Biochemist: The target is a MerR family transcriptional regulator from Microbacteriaceae.

Target sequence: MTTEQGPNMIMHIGELAEKSKMSLRTIRHYDEVGLLKPSGRSEGGFRLYTADDLDRLLLIRQIKALGFSLEDMADILHIIQTLQSDNAAADTPGTRVKLDGYLEQALERRTKLQDYLARGDEIIATLEALSR

Starting nanobody: QVQLQESGGGLVQAGGSLRLSCTTSGRTAGIVRLSWFRQAPGEEREFVGAIHKLGGLTDYADSVKGRFTISRDNAKNTFYLQMNSLKTEDTAVYYCAAKLLGSKSNDEKNYYWGQGTQVTVSS

Structure prediction before any mutation:
Amino acid sequence: MTTEQGPNMIMHIGELAEKSKMSLRTIRHYDEVGLLKPSGRSEGGFRLYTADDLDRLLLIRQIKALGFSLEDMADILHIIQTLQSDNAAADTPGTRVKLDGYLEQALERRTKLQDYLARGDEIIATLEALSR
Amino acid sequence: QVQLQESGGGLVQAGGSLRLSCTTSGRTAGIVRLSWFRQAPGEEREFVGAIHKLGGLTDYADSVKGRFTISRDNAKNTFYLQMNSLKTEDTAVYYCAAKLLGSKSNDEKNYYWGQGTQVTVSS
């Protein structure tokens, strides 16, 4: 089956894995837990994903890099979607409090990653100095 | 709630180059994909290429692959379409569009659109 390009893209799980650089097992797991559901099924029952599904998966991958749990990732995605909507009633003080909490956590986790990067750079420099 | 403005269009000779800019403003935090489309007179709007906000994955229509490159300047909230080896067939109004994290529709109505910028390639 020929895959469409651009906004009309339809993919099976193999192409989604290739484009996102994520394993088939991970993508299946995200379906099982409801983090990323396929947009449809083929006649044979195979999962079908859209360009929007790829967009969501790439965002999930970035959030995961900060070490958030699956539950937290789902919550963060929901907050982003809520605050981007035209539904003013959904933009509540409660949603903003949750956003601020996740932002604080993300900043702390980023600081930890920067520390690990600095430690890694130091050992790389040591190894380079010893290498021939 | 997202505004997009294209600039950089104009007249260029075949074989030449041109760089278009698309500046985003407003509630941009939810943007997941930035795309370029074009429309020649009397024709349907056609996909040119896209860049995913995170990770930088790009996708291009076959007709422009190898000639056009999309890039982004995060500091300026701007993304670019570099067009090289231009052909008269590339003459069109070029639009940028932003896709926000949302429901599962691929419908064009789920995009925020710029006003367009004219590119004319003369022989």
């Amino acid at each position: 089956m020929t895959t469409e390009q651009g906004p009309n893209m339809i993919m099976h799980i193999g192409e989604l894995a290739e484009k996102s650089k994520m394993s088939l097992r991970t993508i299946r797991h995200y379906d099982e837990v409801g983090l990323l559901k396929p947009s449809g099924r083929s006649e044979g029952g195979f999962r079908l994903y859209t360009a929007d599904d790829l967009d969501r998966l790439l965002l999930i991958r970035q959030i995961k890099a900060l070490g958030f749990s699956l539950e937290d990732m789902a919550d963060i995605l929901h907050i982003i979607q809520t605050l981007q909507s035209d539904n003013a009633a959904a933009d509540t003080p409660g949603t903003r409090v949750k956003l601020d909490g996740y932002l604080e956590q993300a900043l702390e986790r980023r600081t930890k990653l920067q520390d690990y990067l600095a430690r890694g750079d130091e050992i790389i420099a040591t190894l380079e100095a010893l290498s021939r | 709630q997202v505004q997009l403005q294209e600039s950089g269009g104009g007249l260029v000779q075949a074989g030449g180059s041109l760089r278009l800019s698309c500046t985003t403003s407003g509630r941009t935090a939810g943007i997941v994909r930035l795309s370029w489309f074009r429309q020649a007179p009397g024709e349907e709007r056609e996909f040119v290429g896209a860049i995913h906000k995170l990770g930088g994955l790009t996708d291009y229509a076959d007709s422009v692959k190898g000639r056009f490159t999309i890039s982004r300047d995060n500091a300026k909230n701007t993304f670019y379409l570099q067009m090289n080896s231009l052909k008269t067939e590339d003459t069109a109004v070029y639009y940028c569009a932003a896709k926000l994290l949302g429901s599962k529709s691929n419908d064009e109505k789920n995009y925020y659109w710029g006003q367009g910028t004219q590119v004319t390639v003369s022989s």

Structural biologist: Every structure and outcome here is a prediction, with no measurement behind it.

Biochemist: Numbering each chain sequentially, how would you classify the binder mutant G30L+L57I: affinity-enhancing, affinity-reducing or neutral?

Structural biologist: Predicted strongly affinity-enhancing, so it becomes the baseline for subsequent edits. Position 30, in CDR1, still only grazes target Q84, and I57, in CDR2, lies against target K19 and L58 as leucine does. Those contacts don't explain the gain, though the binder shifts and its L101 backbone now hydrogen-bonds to target Q84.

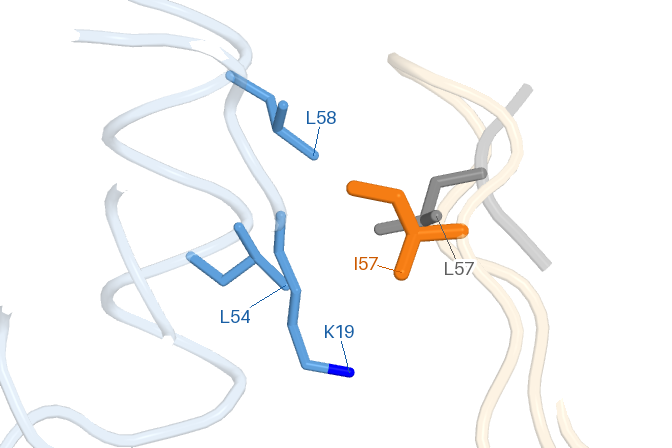
L57I beside target K19, L54 and L58, with the old side chain gray, the new one orange and target residues blue. Dashes in these pictures mark polar contacts in a single prediction; the text follows the consensus of the predictions, so the two can differ.

Biochemist: Could L30I+L54A+T58D+G102K boost binding?

Structural biologist: No, it is predicted to reduce binding sharply, and the baseline stays. No reliable bound arrangement emerges. Trimming binder L54 to alanine may uncover the hydrophobic target L58 and L59, but the four edits can't be separated.

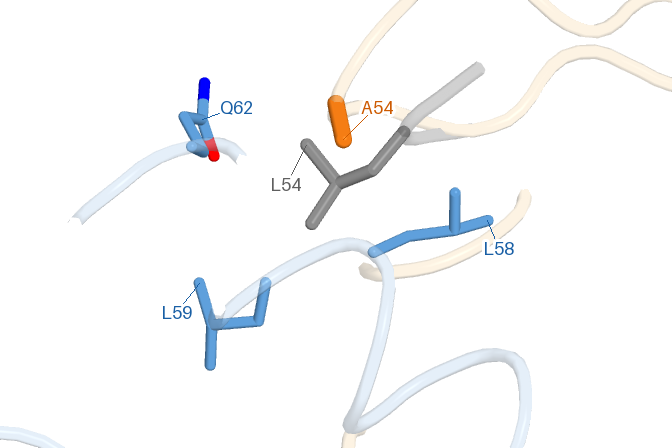
L54A with target L58, L59 and Q62.

Biochemist: Would V32W+N106Y be a gain or a loss?

Structural biologist: A predicted loss. Valine rests on target D55; tryptophan also bonds to its backbone and reaches target L58 and L59. Y106 settles against target D52, which asparagine only brushes. However, binder R33 loses its salt bridge to that aspartate, perhaps outweighing the added contact.

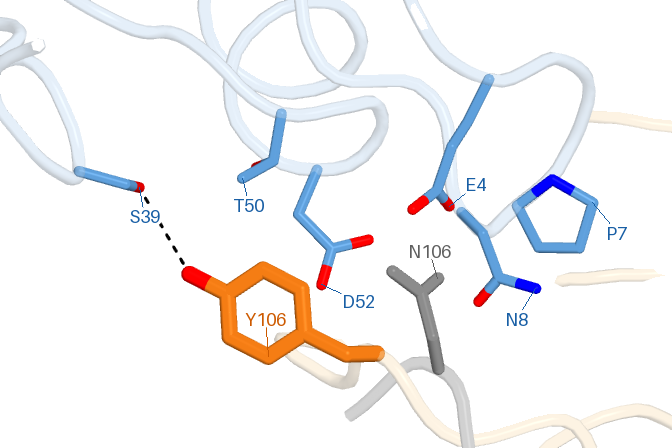
N106Y with target P7, N8 and D52.

Biochemist: Is G102E+S105R likely to make the binder stickier?

Structural biologist: No, predicted binding is about unchanged, so neither edit is kept. In CDR3, E102 adds what glycine cannot: a salt bridge to target R56 and contacts with I80 and Q81. R105 finds no stable partner, where serine skims target D52. The effects may cancel, or both may be small.

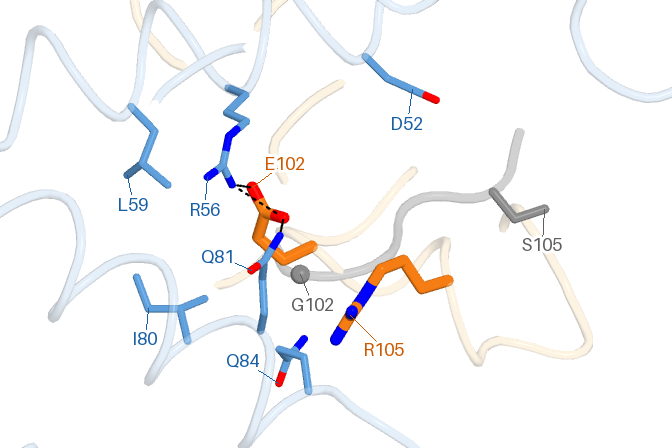
G102E+S105R with target D52, R56, I80 and Q81.

Biochemist: Is V32K+L54I+D59E+L100Y predicted to be the better binder?

Structural biologist: No, predicted far worse. K32 adds a salt bridge to target D52, I54 extends to target Q62, and E59 leans on target M9, while position 100 stays peripheral. The binder shifts, but these extra contacts don't account for the drop.

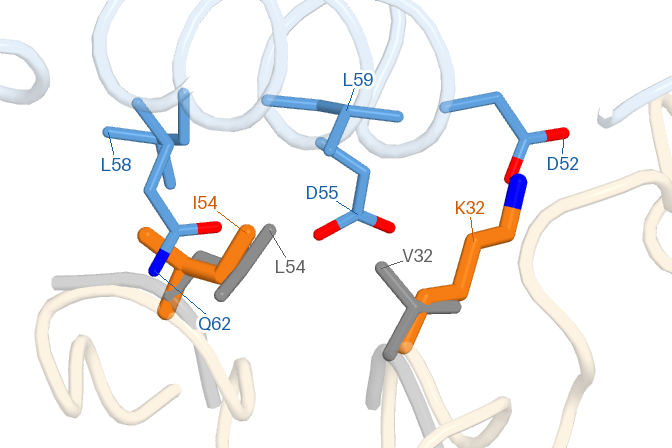
V32K+L54I with target D52, D55, L58, L59 and Q62.

Biochemist: How would you classify V32P+L100D?

Structural biologist: Predicted strongly affinity-reducing. Proline meets target D55 as valine does, and position 100 remains marginal. Binder L101, however, comes off target L59 and I80. Proline's rigidity or aspartate's charge might disturb the loops that support this hydrophobic contact.

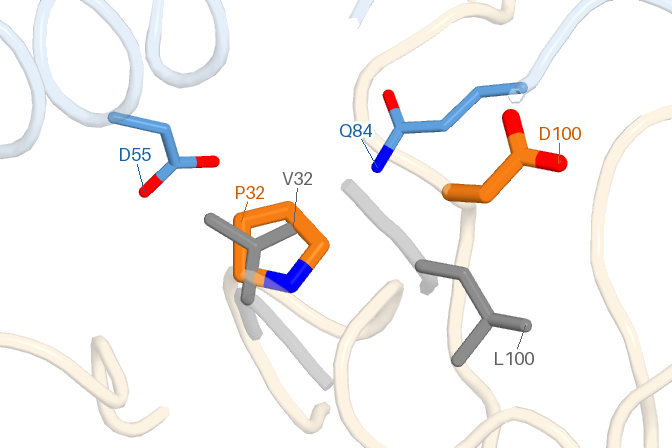
V32P+L100D with target D55 and Q84.

Biochemist: Could V32N+L54I strengthen binding?

Structural biologist: No, it is expected to weaken it. N32 adds a hydrogen bond to target D55, and I54 keeps target L58 and L59 while adding Q62. The contacts offer no clear cause; burying a polar amide or branching the side chain nearer the backbone could carry a cost.

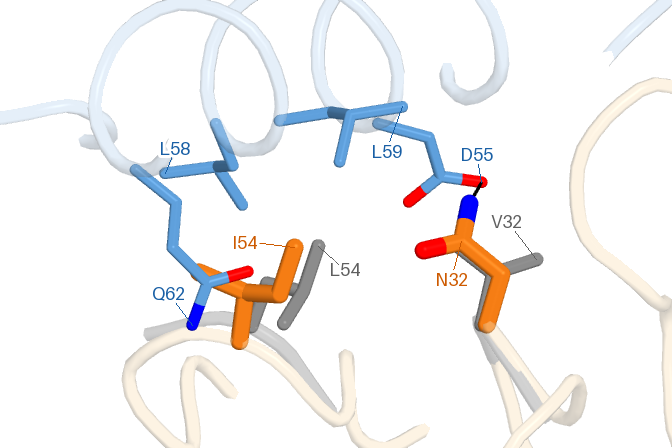
V32N+L54I with target D55, L58, L59 and Q62.

Biochemist: Would H52K+S105R be a gain or a loss?

Structural biologist: A large predicted loss, with no trustworthy placement on the target. In the baseline, binder H52 sits against target A51 and L54 and hydrogen-bonds to D55. Flexible lysine may replace that ring poorly, though S105R could contribute.

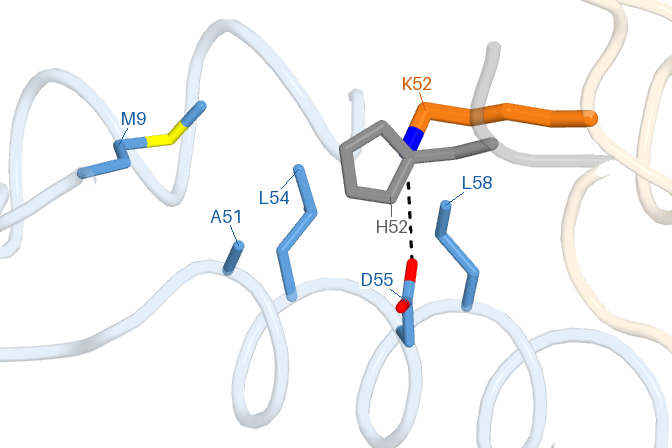
H52K with target A51, L54 and D55.

Biochemist: Is I57P+G102L likely to be stickier?

Structural biologist: Yes, predicted stickier, and it becomes the baseline. Glycine hardly reaches the target, whereas L102 nestles among target R56, L59, I80 and Q81, its backbone bonding to Q84. P57 keeps target K19 and trades target L58 for L54. Filling the partly hydrophobic patch with leucine plausibly helps, although neither edit is isolated.

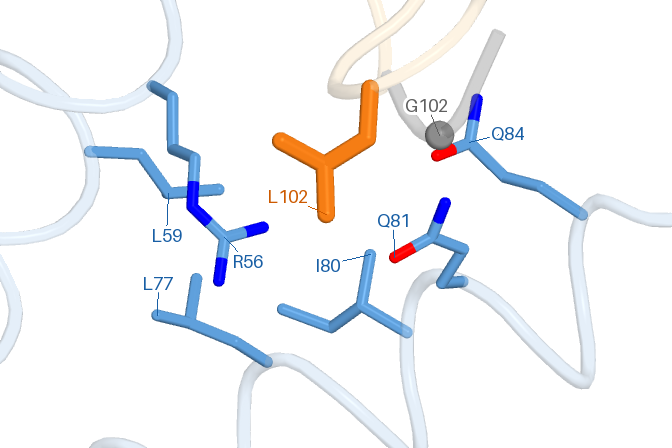
G102L with target R56, L59, I80, Q81 and Q84.

Biochemist: Is L54Q+K99S predicted to bind better than that baseline?

Structural biologist: No, predicted much worse. Q54 retains target Q62 but gives up leucine's contacts with target L58 and L59. S99 loses lysine's salt bridges to target D52 and D55. Hydrophobic cover and charge pairing disappear together, so either could matter.

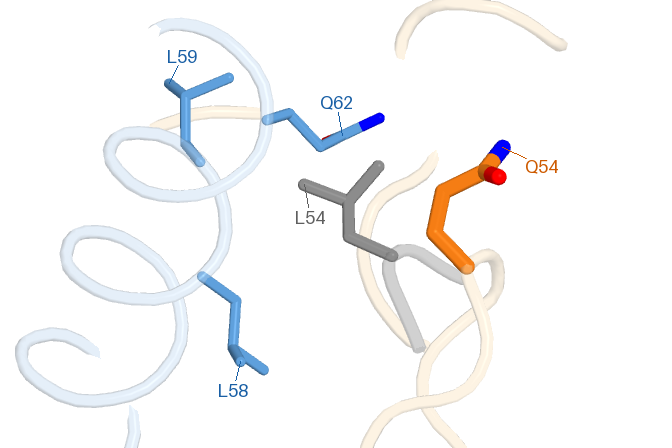
L54Q with target L58, L59 and Q62.

Biochemist: How would you classify P57W+L101F+L102E+S103I?

Structural biologist: Predicted strongly affinity-reducing. W57, F101 and I103 gain contact with target M9, L77 and Q84, respectively. But E102 abandons leucine's patch and brings negative charge near target D52. Lost packing and repulsion are plausible causes.

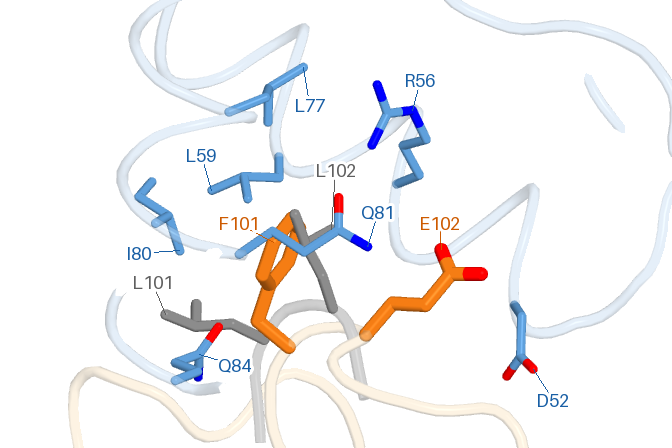
L101F+L102E with target D52, R56, L59, L77 and I80.

Biochemist: Could P57Y+L101F boost binding?

Structural biologist: No, modelled binding falls steeply. Y57 adds a hydrogen bond to the target K19 backbone, and F101 keeps leucine's partners. Yet the binder moves, separating its H52 from target L58 and its K99 from target D55. The aromatic rings may be too bulky here.

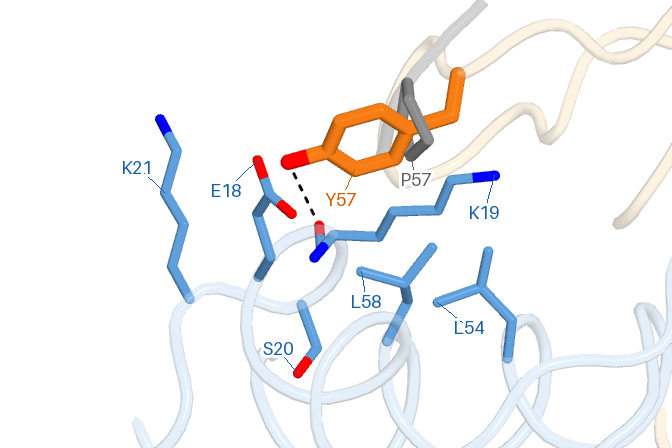
P57Y with target K19, L54 and L58.

Biochemist: Would V32S+P57I+K99L+S103R be a gain or a loss?

Structural biologist: A predicted gain, and all four edits enter the baseline. Unlike serine, R103 forms a salt bridge with target D86 and bonds to the Q84 backbone. I57 regains target L58, S32 eases off target D55, and binder R33 picks up target A51. L99 forfeits lysine's salt bridges, so those seem dispensable in this combination. No single edit can take the credit.

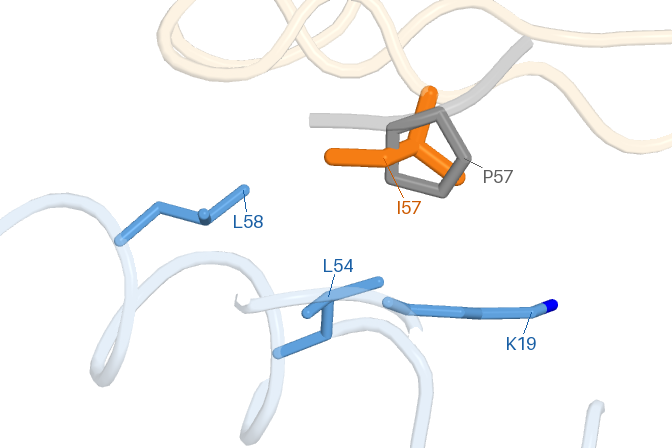
P57I with target K19, L54 and L58.

Biochemist: Is L101Q+R103L+K104Y+S105Y likely to make it stickier?

Structural biologist: No, predicted less sticky. Q101 keeps leucine's contacts and Y104 moves against target D52. But L103 loses arginine's polar links to target Q84 and D86, and Y105 loses serine's side-chain hydrogen bonds to target P7 and D52. Added bulk apparently fails to compensate.

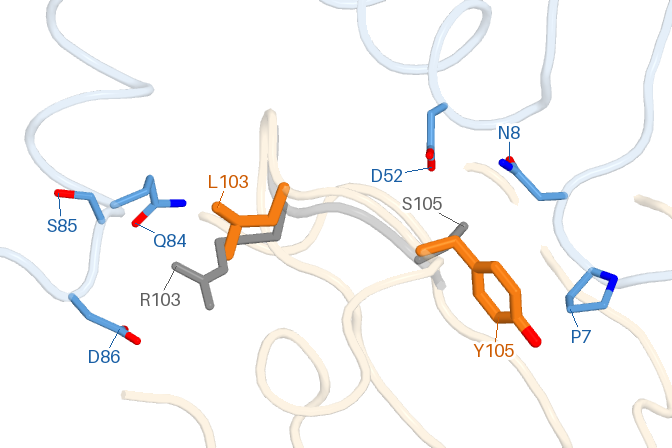
R103L+S105Y with target P7, D52, Q84 and D86.

Biochemist: Is L30A+R103V predicted to be the better binder?

Structural biologist: No, predicted comparable, so the baseline stands. Position 30 stays at the fringe, and V103 lets go of target Q84 and D86. Meanwhile, binder D59 bonds to the target G6 backbone and binder L100 meets target Q84. Either these compensate or arginine's salt bridge contributes little.

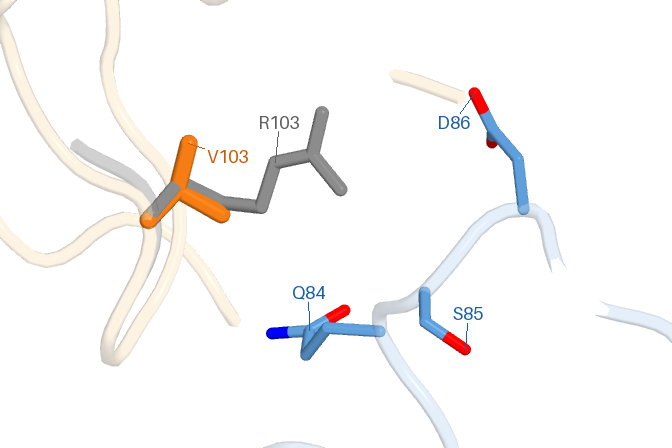
R103V with target Q84, S85 and D86.

Biochemist: How would you classify R33H+R103N?

Structural biologist: Predicted strongly affinity-reducing. Binder R33 pairs with target D52 and D55 and bonds to the A51 backbone; the shorter, mostly neutral histidine manages only a hydrogen bond to target D55. N103 also loses arginine's bonds, but the previous mutant tolerates that, which points toward R33H.

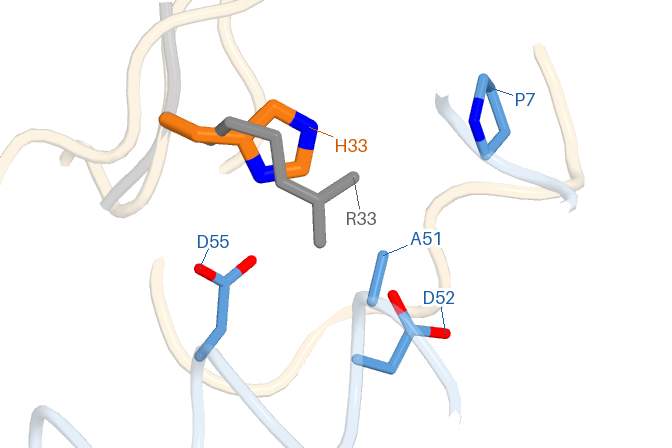
R33H with target A51, D52 and D55.

Biochemist: Could H52K+L102W boost binding?

Structural biologist: No, it is predicted to reduce binding greatly. K52 forms a salt bridge with target D55 but loses target L58, while W102 hydrogen-bonds to target R56 and Q81 but loses I80. Binder R33 also packs less against target A51. Poorer fit may outweigh the new polar bonds.

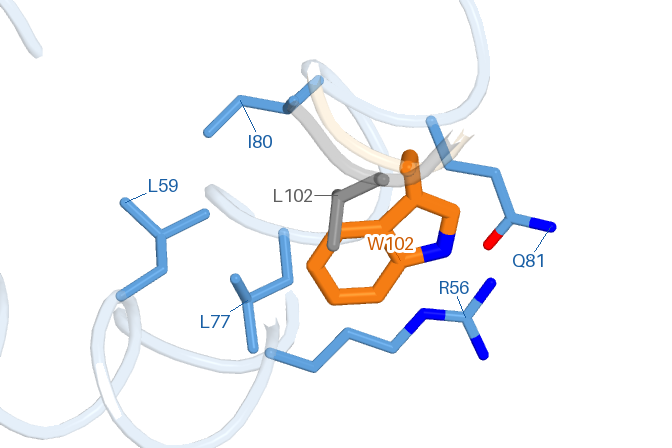
L102W with target R56, L59, L77, I80 and Q81.

Biochemist: Which design comes out best overall?

Structural biologist: The one carrying G30L+V32S+L57I+K99L+G102L+S103R, predicted to bind far better than the start, with a confidently modelled interface.

Its sequence: QVQLQESGGGLVQAGGSLRLSCTTSGRTALISRLSWFRQAPGEEREFVGAIHKLGGITDYADSVKGRFTISRDNAKNTFYLQMNSLKTEDTAVYYCAALLLLRKSNDEKNYYWGQGTQVTVSS

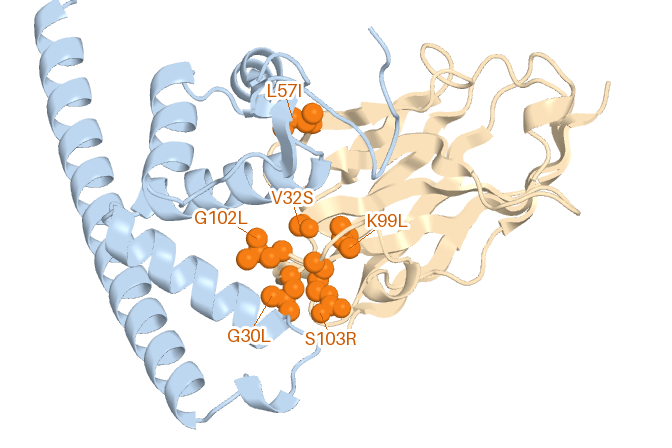
The final complex, with the target pale blue, the binder pale orange and side chains that differ from the start as orange spheres.

Biochemist: What does this target want from a binder?

Structural biologist: The predictions favor binder R33 against the acidic target D52 and D55, with binder H52 and S105 supplying hydrogen bonds alongside. They also favor aliphatic side chains on the target's helices: binder L54 over target L58 and L59, binder I57 against target K19 and L58, binder L101 on target L59, and binder L102 in the patch around target L59, L77 and I80. Arginine at binder 103 suits target D86 but appears replaceable.

They disfavor replacing binder R33 or L54, lysine at 52, aromatics at 57 or 101, and exchanging L102 for glutamate or tryptophan. These are inferences from combined edits, which repeatedly show that extra contacts or salt bridges need not improve predicted binding.